A Helical Minibinder Against a DUF2524 Family Protein

The target, a DUF2524 family protein from Bacillaceae (possibly one domain of it): MVTNNELEHFLNKVQSVVDQGLDELLETKMIRENDPSDYSYIQFQLHELVEESDQLMKKFPDQHEQLSDVQQKIKEIQEVMVKGIF

The starting binder, 92 residues long: PRRDERDDDDDDRRRRRLRRRKRAMIAIAAAFTDLLADLLALARSLLHDGGPEDEPPPSPSSSSALRALASSLIRSLARTIDRLLEFIALMQ

Co-folded model of the target and the binder:
Amino acid sequence: MVTNNELEHFLNKVQSVVDQGLDELLETKMIRENDPSDYSYIQFQLHELVEESDQLMKKFPDQHEQLSDVQQKIKEIQEVMVKGIF
Amino acid sequence: PRRDERDDDDDDRRRRRLRRRKRAMIAIAAAFTDLLADLLALARSLLHDGGPEDEPPPSPSSSSALRALASSLIRSLARTIDRLLEFIALMQ
């Protein structure tokens, strides 16, 4: 009965993580050197989102394809960050 | 002069590292943008297609609150996408 609330909470969380990631990108541009702990925290949050999206795909089969696409994009961000920043 | 040659090589390595780092930051921002585009599509889907839960529930205020949150999320996502595109433009 609260199924759409869970999806919207997930979307808000993804947006929050992206906002934090953008803030870190802007700080990296300003400071000239990376702080690996800042990107490690974002990597941890992205991992949590992947796990949460797996659970949501089971709960919301009508949105399974869209959630799977979102999950793949999250995994792509993790990969790009590992190759590019670390 | 041999010293000038070594200094040029060190400068070249530093410039290559800086260029790689900038490309990586642009790639990360582009990947975030792609994610938010898919997220925006999902959010709009929730507004238009509630599935079986779109049938009149006993508590219509809950459905109205969800639509309000989804609309707010769509505006917030669009704003973050604009910020990411602006960042990419500045880096190029």
């Amino acid at each position: 009965m609260v199924t759409n609330n869970e999806l919207e909470h997930f979307l808000n969380k993804v947006q929050s993580v992206v906002d934090q990631g953008l803030d870190e990108l802007l700080e990296t541009k300003m400071i000239r050197e990376n702080d690996p702990s800042d990107y490690s925290y974002i990597q941890f949050q992205l991992h949590e989102l992947v796990e949460e999206s797996d659970q949501l795909m089971k709960k919301f089969p009508d949105q399974h394809e869209q959630l799977s696409d979102v999950q793949q994009k999250i995994k792509e961000i993790q990969e790009v960050m590992v190759k590019g920043i670390f | 002069p041999r010293r000038d040659e070594r200094d040029d090589d060190d400068d070249d390595r530093r410039r290559r590292r800086l260029r790689r780092r900038k490309r990586a930051m642009i790639a990360i921002a582009a990947a975030f943008t792609d994610l938010l585009a898919d997220l925006l599509a999902l959010a709009r889907s929730l507004l238009h297609d509630g599935g079986p839960e779109d049938e009149p529930p006993p508590s219509p205020s809950s459905s109205s609150a969800l639509r309000a949150l989804a609309s707010s999320l769509i505006r917030s996502l669009a704003r973050t996408i604009d910020r990411l595109l602006e960042f990419i433009a500045l880096m190029q």

The site was mostly helical and hydrophobic. The binder's first helix lay along target residues including Val14, Val18, Leu25, Val70 and Ile77 and formed a salt bridge with the target's Lys73. Its second helix followed a more mixed strip of the target, where Leu11, Leu22 and Leu26 stood among Asn12, Gln15, Asp19 and Asp23. All structures were computed, and all effects on binding were predicted from them, not measured.

1. Provided binder arginine 83 was changed to histidine, the predicted hold on the target loosened greatly. Arginine had rested against the target's Leu22 and paired with its Asp23. The mutant could not be placed reliably, so the cause remained uncertain.

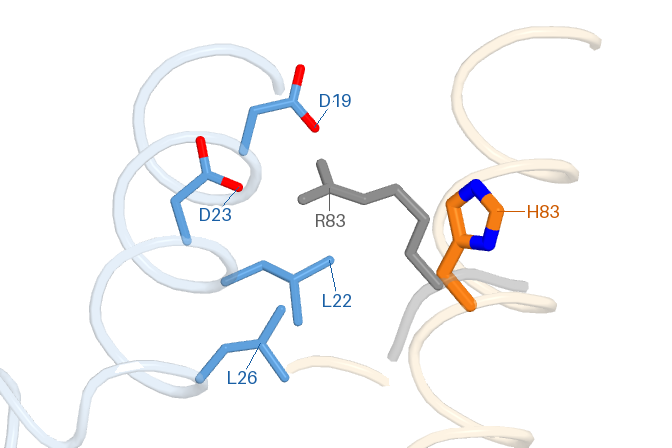
Binder arginine 83 (gray, old) to histidine (orange, new), with target Asp19, Leu22, Asp23 and Leu26 in blue. These views use one predicted model apiece and draw its polar contacts as dashes; the discussion ignores those that don't recur across predictions.

2. In the model, leucine 42 to alanine appeared to leave the binder far worse at binding. This first-helix leucine had nestled among the target's Leu11, Gln63, Gln66 and Leu67. No dependable complex emerged, plausibly because a methyl group could not fill that space.

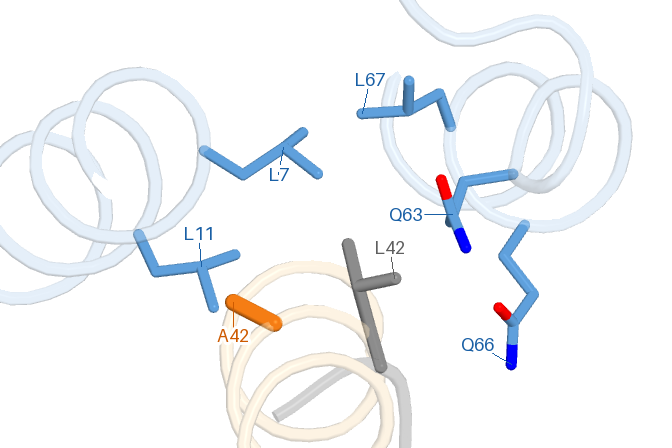
Binder leucine 42 to alanine, overlaid on the earlier pose, with target Leu11, Gln63, Gln66 and Leu67.

3. For binder arginine 83 to phenylalanine, the prediction was that binding went sharply down. The ring met the target's Leu26 in place of Leu22 and Asp23, while binder Asp34 came near the like-charged target Glu76. A rigid ring may have fitted poorly here and disturbed the wider interface.

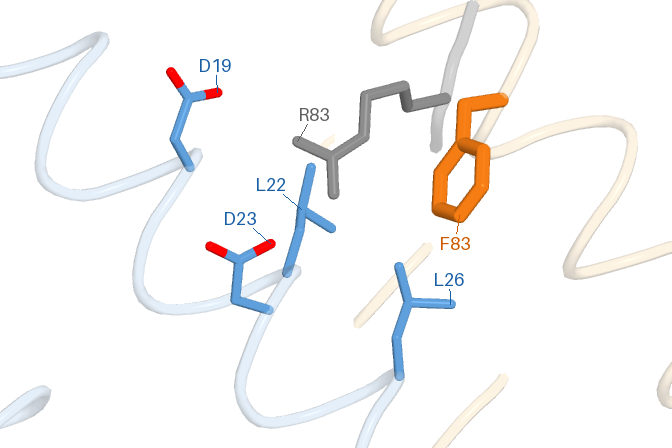
Binder arginine 83 to phenylalanine, with target Asp19, Leu22, Asp23 and Leu26.

4. Swapped into the working design, phenylalanine 87 to methionine severely impaired predicted binding. From the second helix, the ring had covered the target's Leu22, Leu25, Leu26 and Lys29, whereas methionine reached only Leu26. This leucine-rich patch seemed to need a broad side chain as well as a hydrophobic one.

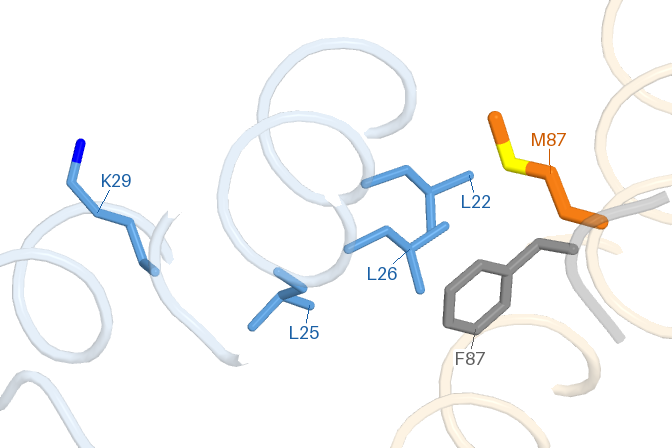
Binder phenylalanine 87 to methionine, with target Leu22, Leu25, Leu26 and Lys29.

5. With binder leucine 73 changed to alanine, the modelled grip slackened greatly. The leucine, on the second helix, had lain against the target's Leu11 and Asn12. Loss of that nonpolar bulk was a likely cause, though the mutant gave no trustworthy structure to inspect.

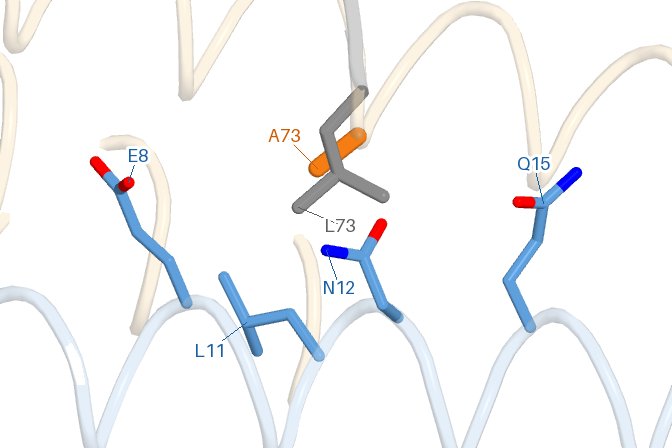
Binder leucine 73 to alanine, overlaid on the earlier pose, with target Glu8, Leu11, Asn12 and Gln15.

6. As modelled, leucine 77 to aspartate appeared to make the binder much poorer at binding. Leucine had touched the target's Gln15; aspartate found no lasting partner, and binder Met25 left the target's Thr28 and Lys29. Removing a large hydrophobic group may have unsettled the binder's own helices.

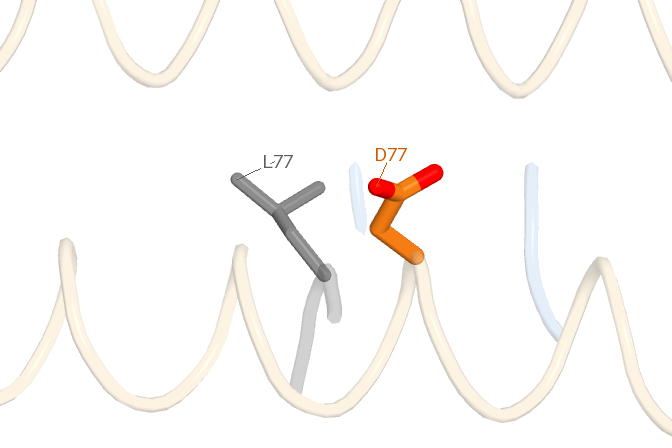
Binder leucine 77 to aspartate, with the old binder overlaid on the new pose and no target residue near enough to draw.

7. The call for binder leucine 77 to alanine was that predicted binding fell steeply. No convincing arrangement with the target was found. Since alanine is neutral and favors helices, the loss of leucine's bulk offered a better common explanation for both mutants at this position than charge did.

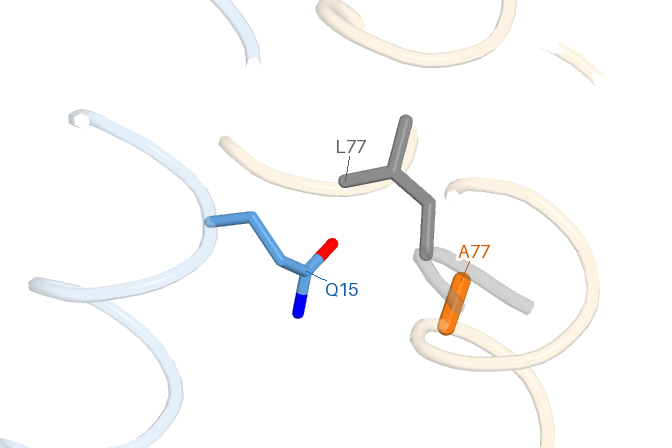
Binder leucine 77 to alanine, with target Gln15.

8. Introduced into the working design, serine 76 to arginine boosted predicted binding. Serine had hydrogen-bonded to the target's Gln15, and the longer arginine bonded to its Asn12 instead. On the other helix, binder Asp38 added close contact with the target's Lys73. A long, flexible hydrogen-bond donor apparently suited this amide-rich stretch, and the mutation was carried forward.

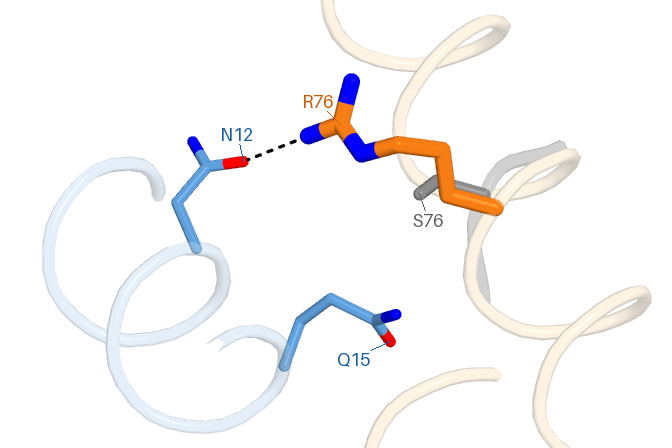
Binder serine 76 to arginine, with target Asn12 and Gln15.

9. Provided binder aspartate 38 was changed to glutamate, the computed hold loosened. Aspartate had formed the salt bridge to the target's Lys73. Glutamate touched the target's Asp69, Val70 and Lys73, but lost the bridge and brought its charge near that of Asp69. The extra methylene probably carried the carboxylate out of pairing position.

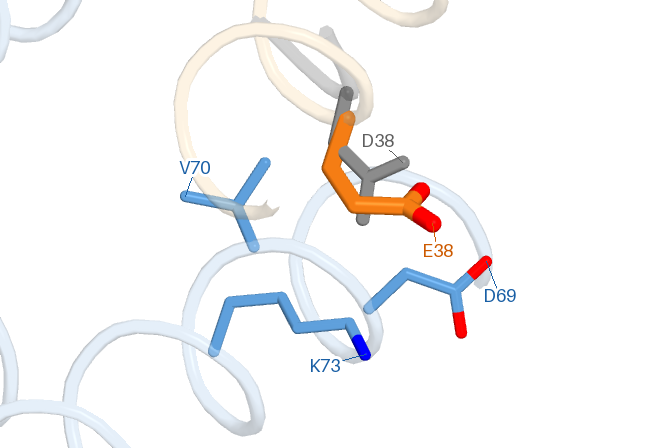
Binder aspartate 38 to glutamate, with target Asp69, Val70 and Lys73.

10. In the model, isoleucine 28 to serine appeared to leave the binder far less able to bind. This first-helix isoleucine had occupied a hydrophobic cluster of the target's Leu25, Val80 and Met81. The mutant had no reliable placement, and a small hydroxyl-bearing side chain was presumably a poor match for that cluster.

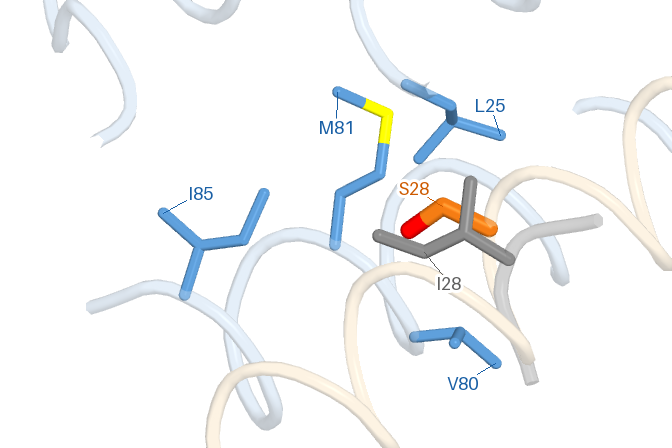
Binder isoleucine 28 to serine, overlaid on the earlier pose, with target Leu25, Val80, Met81 and Ile85.

11. For binder methionine 25 to leucine, the forecast was a large drop in binding. Methionine had stretched across the target's Leu25, Thr28 and Lys29, while its replacement reached only the target's Leu25. Both side chains are hydrophobic, so the difference likely lay in methionine's longer, unbranched shape.

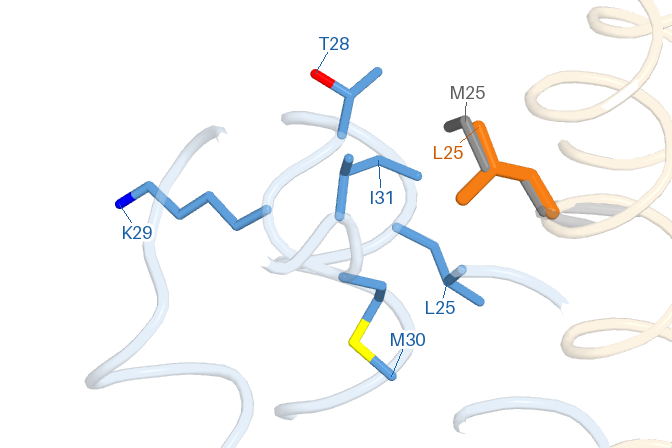
Binder methionine 25 to leucine, with target Leu25, Thr28, Lys29, Met30 and Ile31.

12. Placed in the working design, aspartate 34 to asparagine greatly weakened predicted binding. Either residue lay against the target's Lys73, but the binder shifted and its Phe87 lost the target's Lys29. A negative charge near the lysine may have helped orient the first helix, although the local contacts did not explain so large a loss.

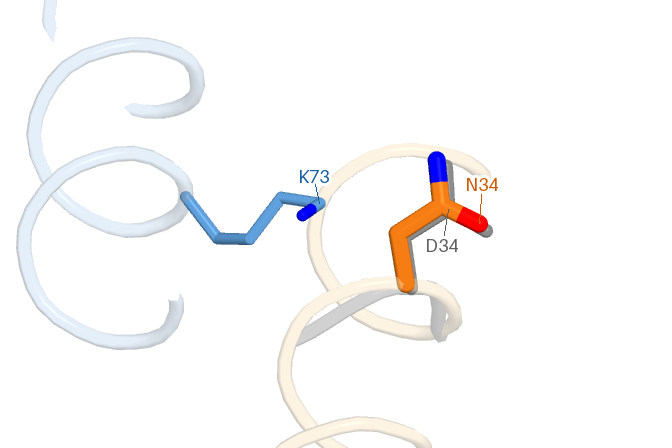
Binder aspartate 34 to asparagine, with target Lys73.

13. Once binder leucine 90 was changed to valine, the expected hold became much looser. This leucine, near the end of the second helix, had only grazed the target's Lys29, yet the mutant yielded no credible complex. The contacts did not account for this; valine's weaker preference for helices was one possibility.

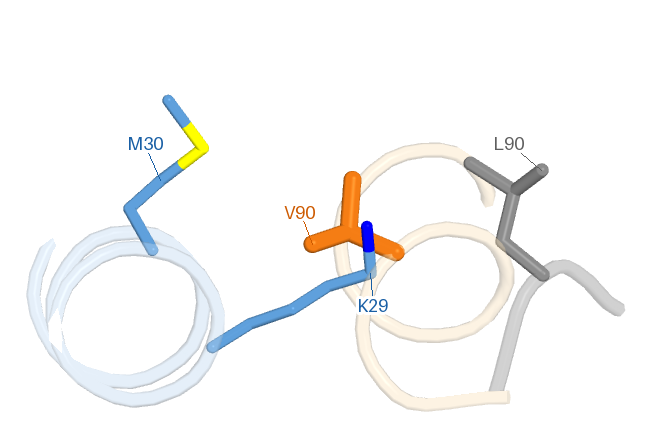
Binder leucine 90 to valine, overlaid on the earlier pose, with target Lys29 and Met30.

14. In the model, leucine 84 to tyrosine appeared to leave the binder better at binding. Leucine had touched only the target's Leu22. Tyrosine lay against both Val18 and Leu22 and hydrogen-bonded to their backbone, suggesting the value of a ring with a polar tip. Farther away, binder Ser45 and Asp49 engaged the target's Gln66 and Gln63, respectively. Some contacts lapsed, including binder Leu77 with target Gln15 and binder Thr80 with target Asp19. The mutation joined Arg76 in the working design.

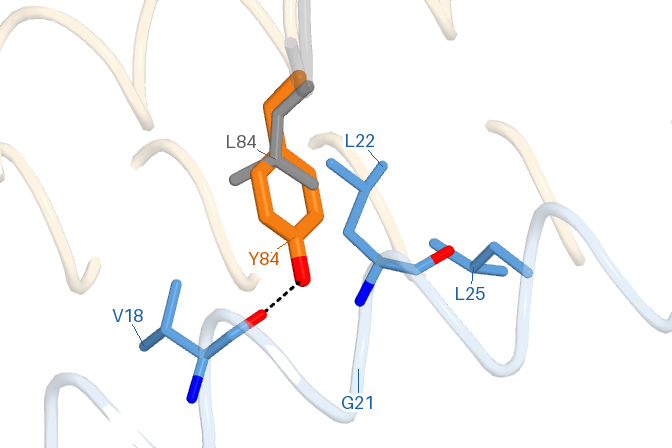
Binder leucine 84 to tyrosine, with target Val18, Gly21, Leu22 and Leu25.

15. The call for binder leucine 36 to phenylalanine was that computed binding went far down. Leucine had shared the target's Val18 with binder Phe32 and Tyr84. Another ring may have overcrowded that spot, but the mutant's position was too uncertain to confirm it.

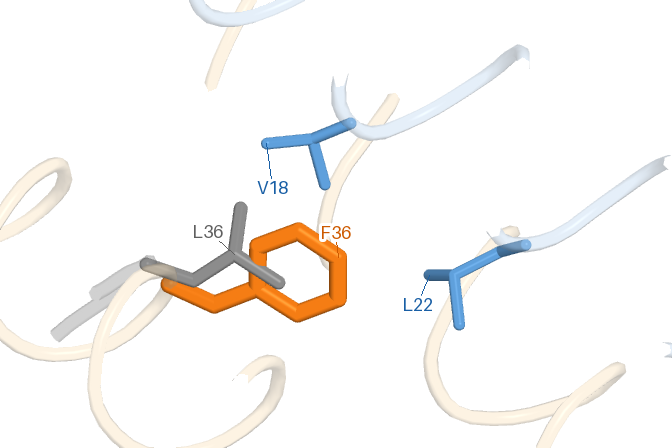
Binder leucine 36 to phenylalanine, with target Val18 and Leu22.

16. Swapped into the working design, aspartate 38 to asparagine badly impaired modelled binding. Aspartate had kept its salt bridge to the target's Lys73, despite now lying near the target's Asp69. The similarly sized but neutral amide gave no well-defined complex. Together with the glutamate mutant, this suggested that both charge and reach mattered.

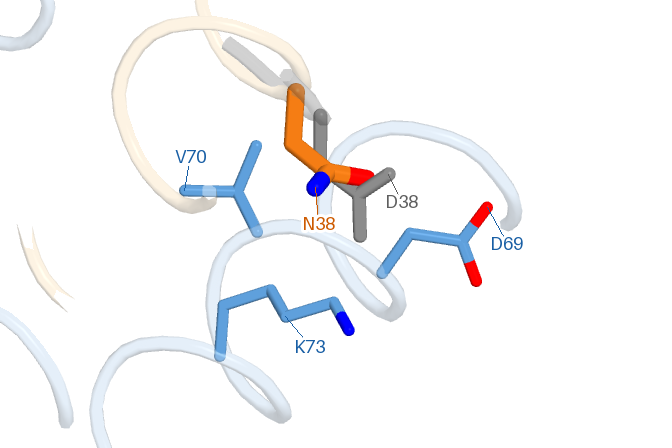
Binder aspartate 38 to asparagine, with target Asp69, Val70 and Lys73.

17. With binder arginine 83 changed to valine, the predicted hold stayed about the same. In this working design arginine no longer paired with the target's Asp23, and valine preserved its contact with Leu22. The charge thus seemed dispensable here. The earlier histidine and phenylalanine may have suffered from their ring shapes, though they were tested in a different background. Arginine was retained.

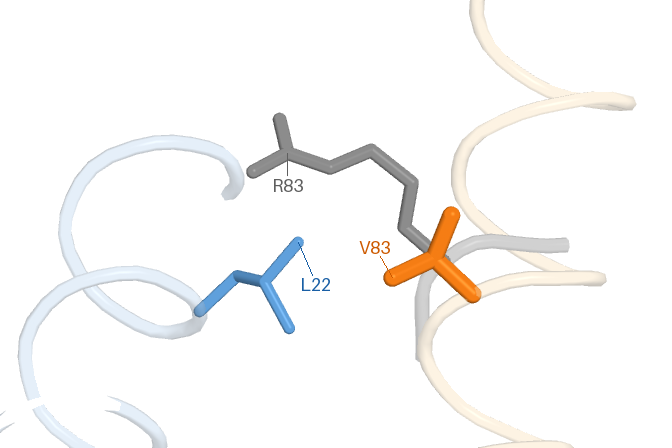
Binder arginine 83 to valine, with target Leu22.

18. As modelled, arginine 14 to glutamate appeared to leave the binder neither better nor worse at binding. Neither residue made persistent contact from this part of the first helix, which probably explained the tolerance of a reversed charge. Binder Tyr84 lost its packing against target Val18 at no evident cost. The mutation was not kept.

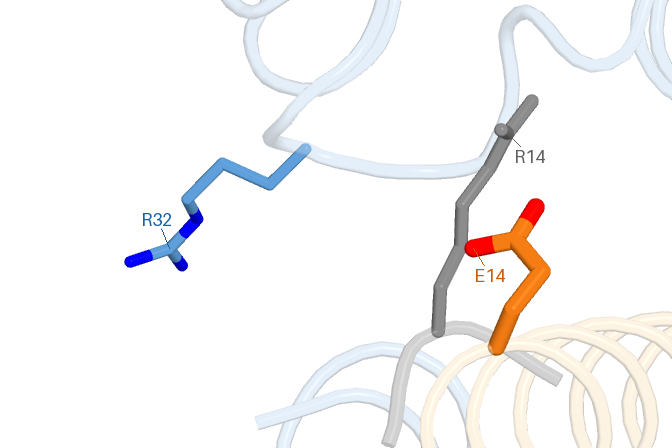
Binder arginine 14 to glutamate, with target Arg32.

The best design combined serine 76 to arginine with leucine 84 to tyrosine. Its interface was modelled with confidence, and it was predicted to bind far better than the starting binder.

Its sequence: PRRDERDDDDDDRRRRRLRRRKRAMIAIAAAFTDLLADLLALARSLLHDGGPEDEPPPSPSSSSALRALASSLIRRLARTIDRYLEFIALMQ

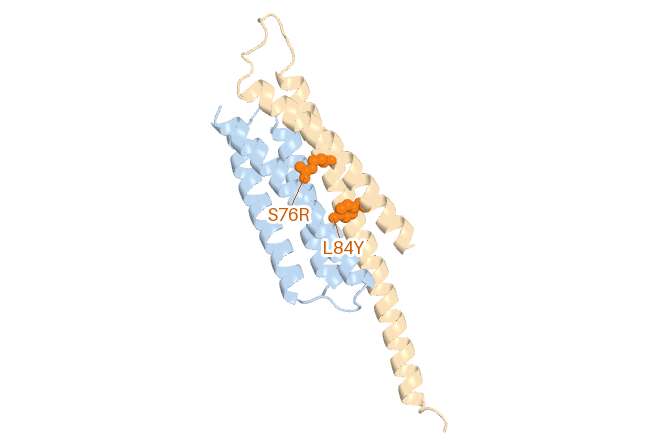
The whole final complex, with the target pale blue, the binder pale orange, and binder Arg76 and Tyr84 as orange spheres.

For this target, the predictions favored a closely fitted hydrophobic face. On the binder's first helix, that meant a long, flexible methionine at 25 and substantial aliphatic side chains at 28, 36 and 42. On the second, it meant leucines at 73 and 77 and a broad ring at 87. Leucine was also preferred to valine at 90, for unclear reasons. Binder Phe32, Leu35 and Leu39 belonged to the contact surface but were never varied.

Around that face, the predictions favored well-placed polar groups: arginine at 76 to reach the target's Asn12, tyrosine at 84 to bond with the target backbone, and aspartates at 34 and 38 beside the target's Lys73. In the final background, binder position 83 tolerated valine and position 14 tolerated glutamate. The changes to avoid were shrinking the hydrophobic side chains or making them polar, placing rings at 36 or 83, neutralizing either aspartate, and lengthening the one at 38. Even conservative exchanges carried large predicted costs, so shape appeared to matter as much as chemical class.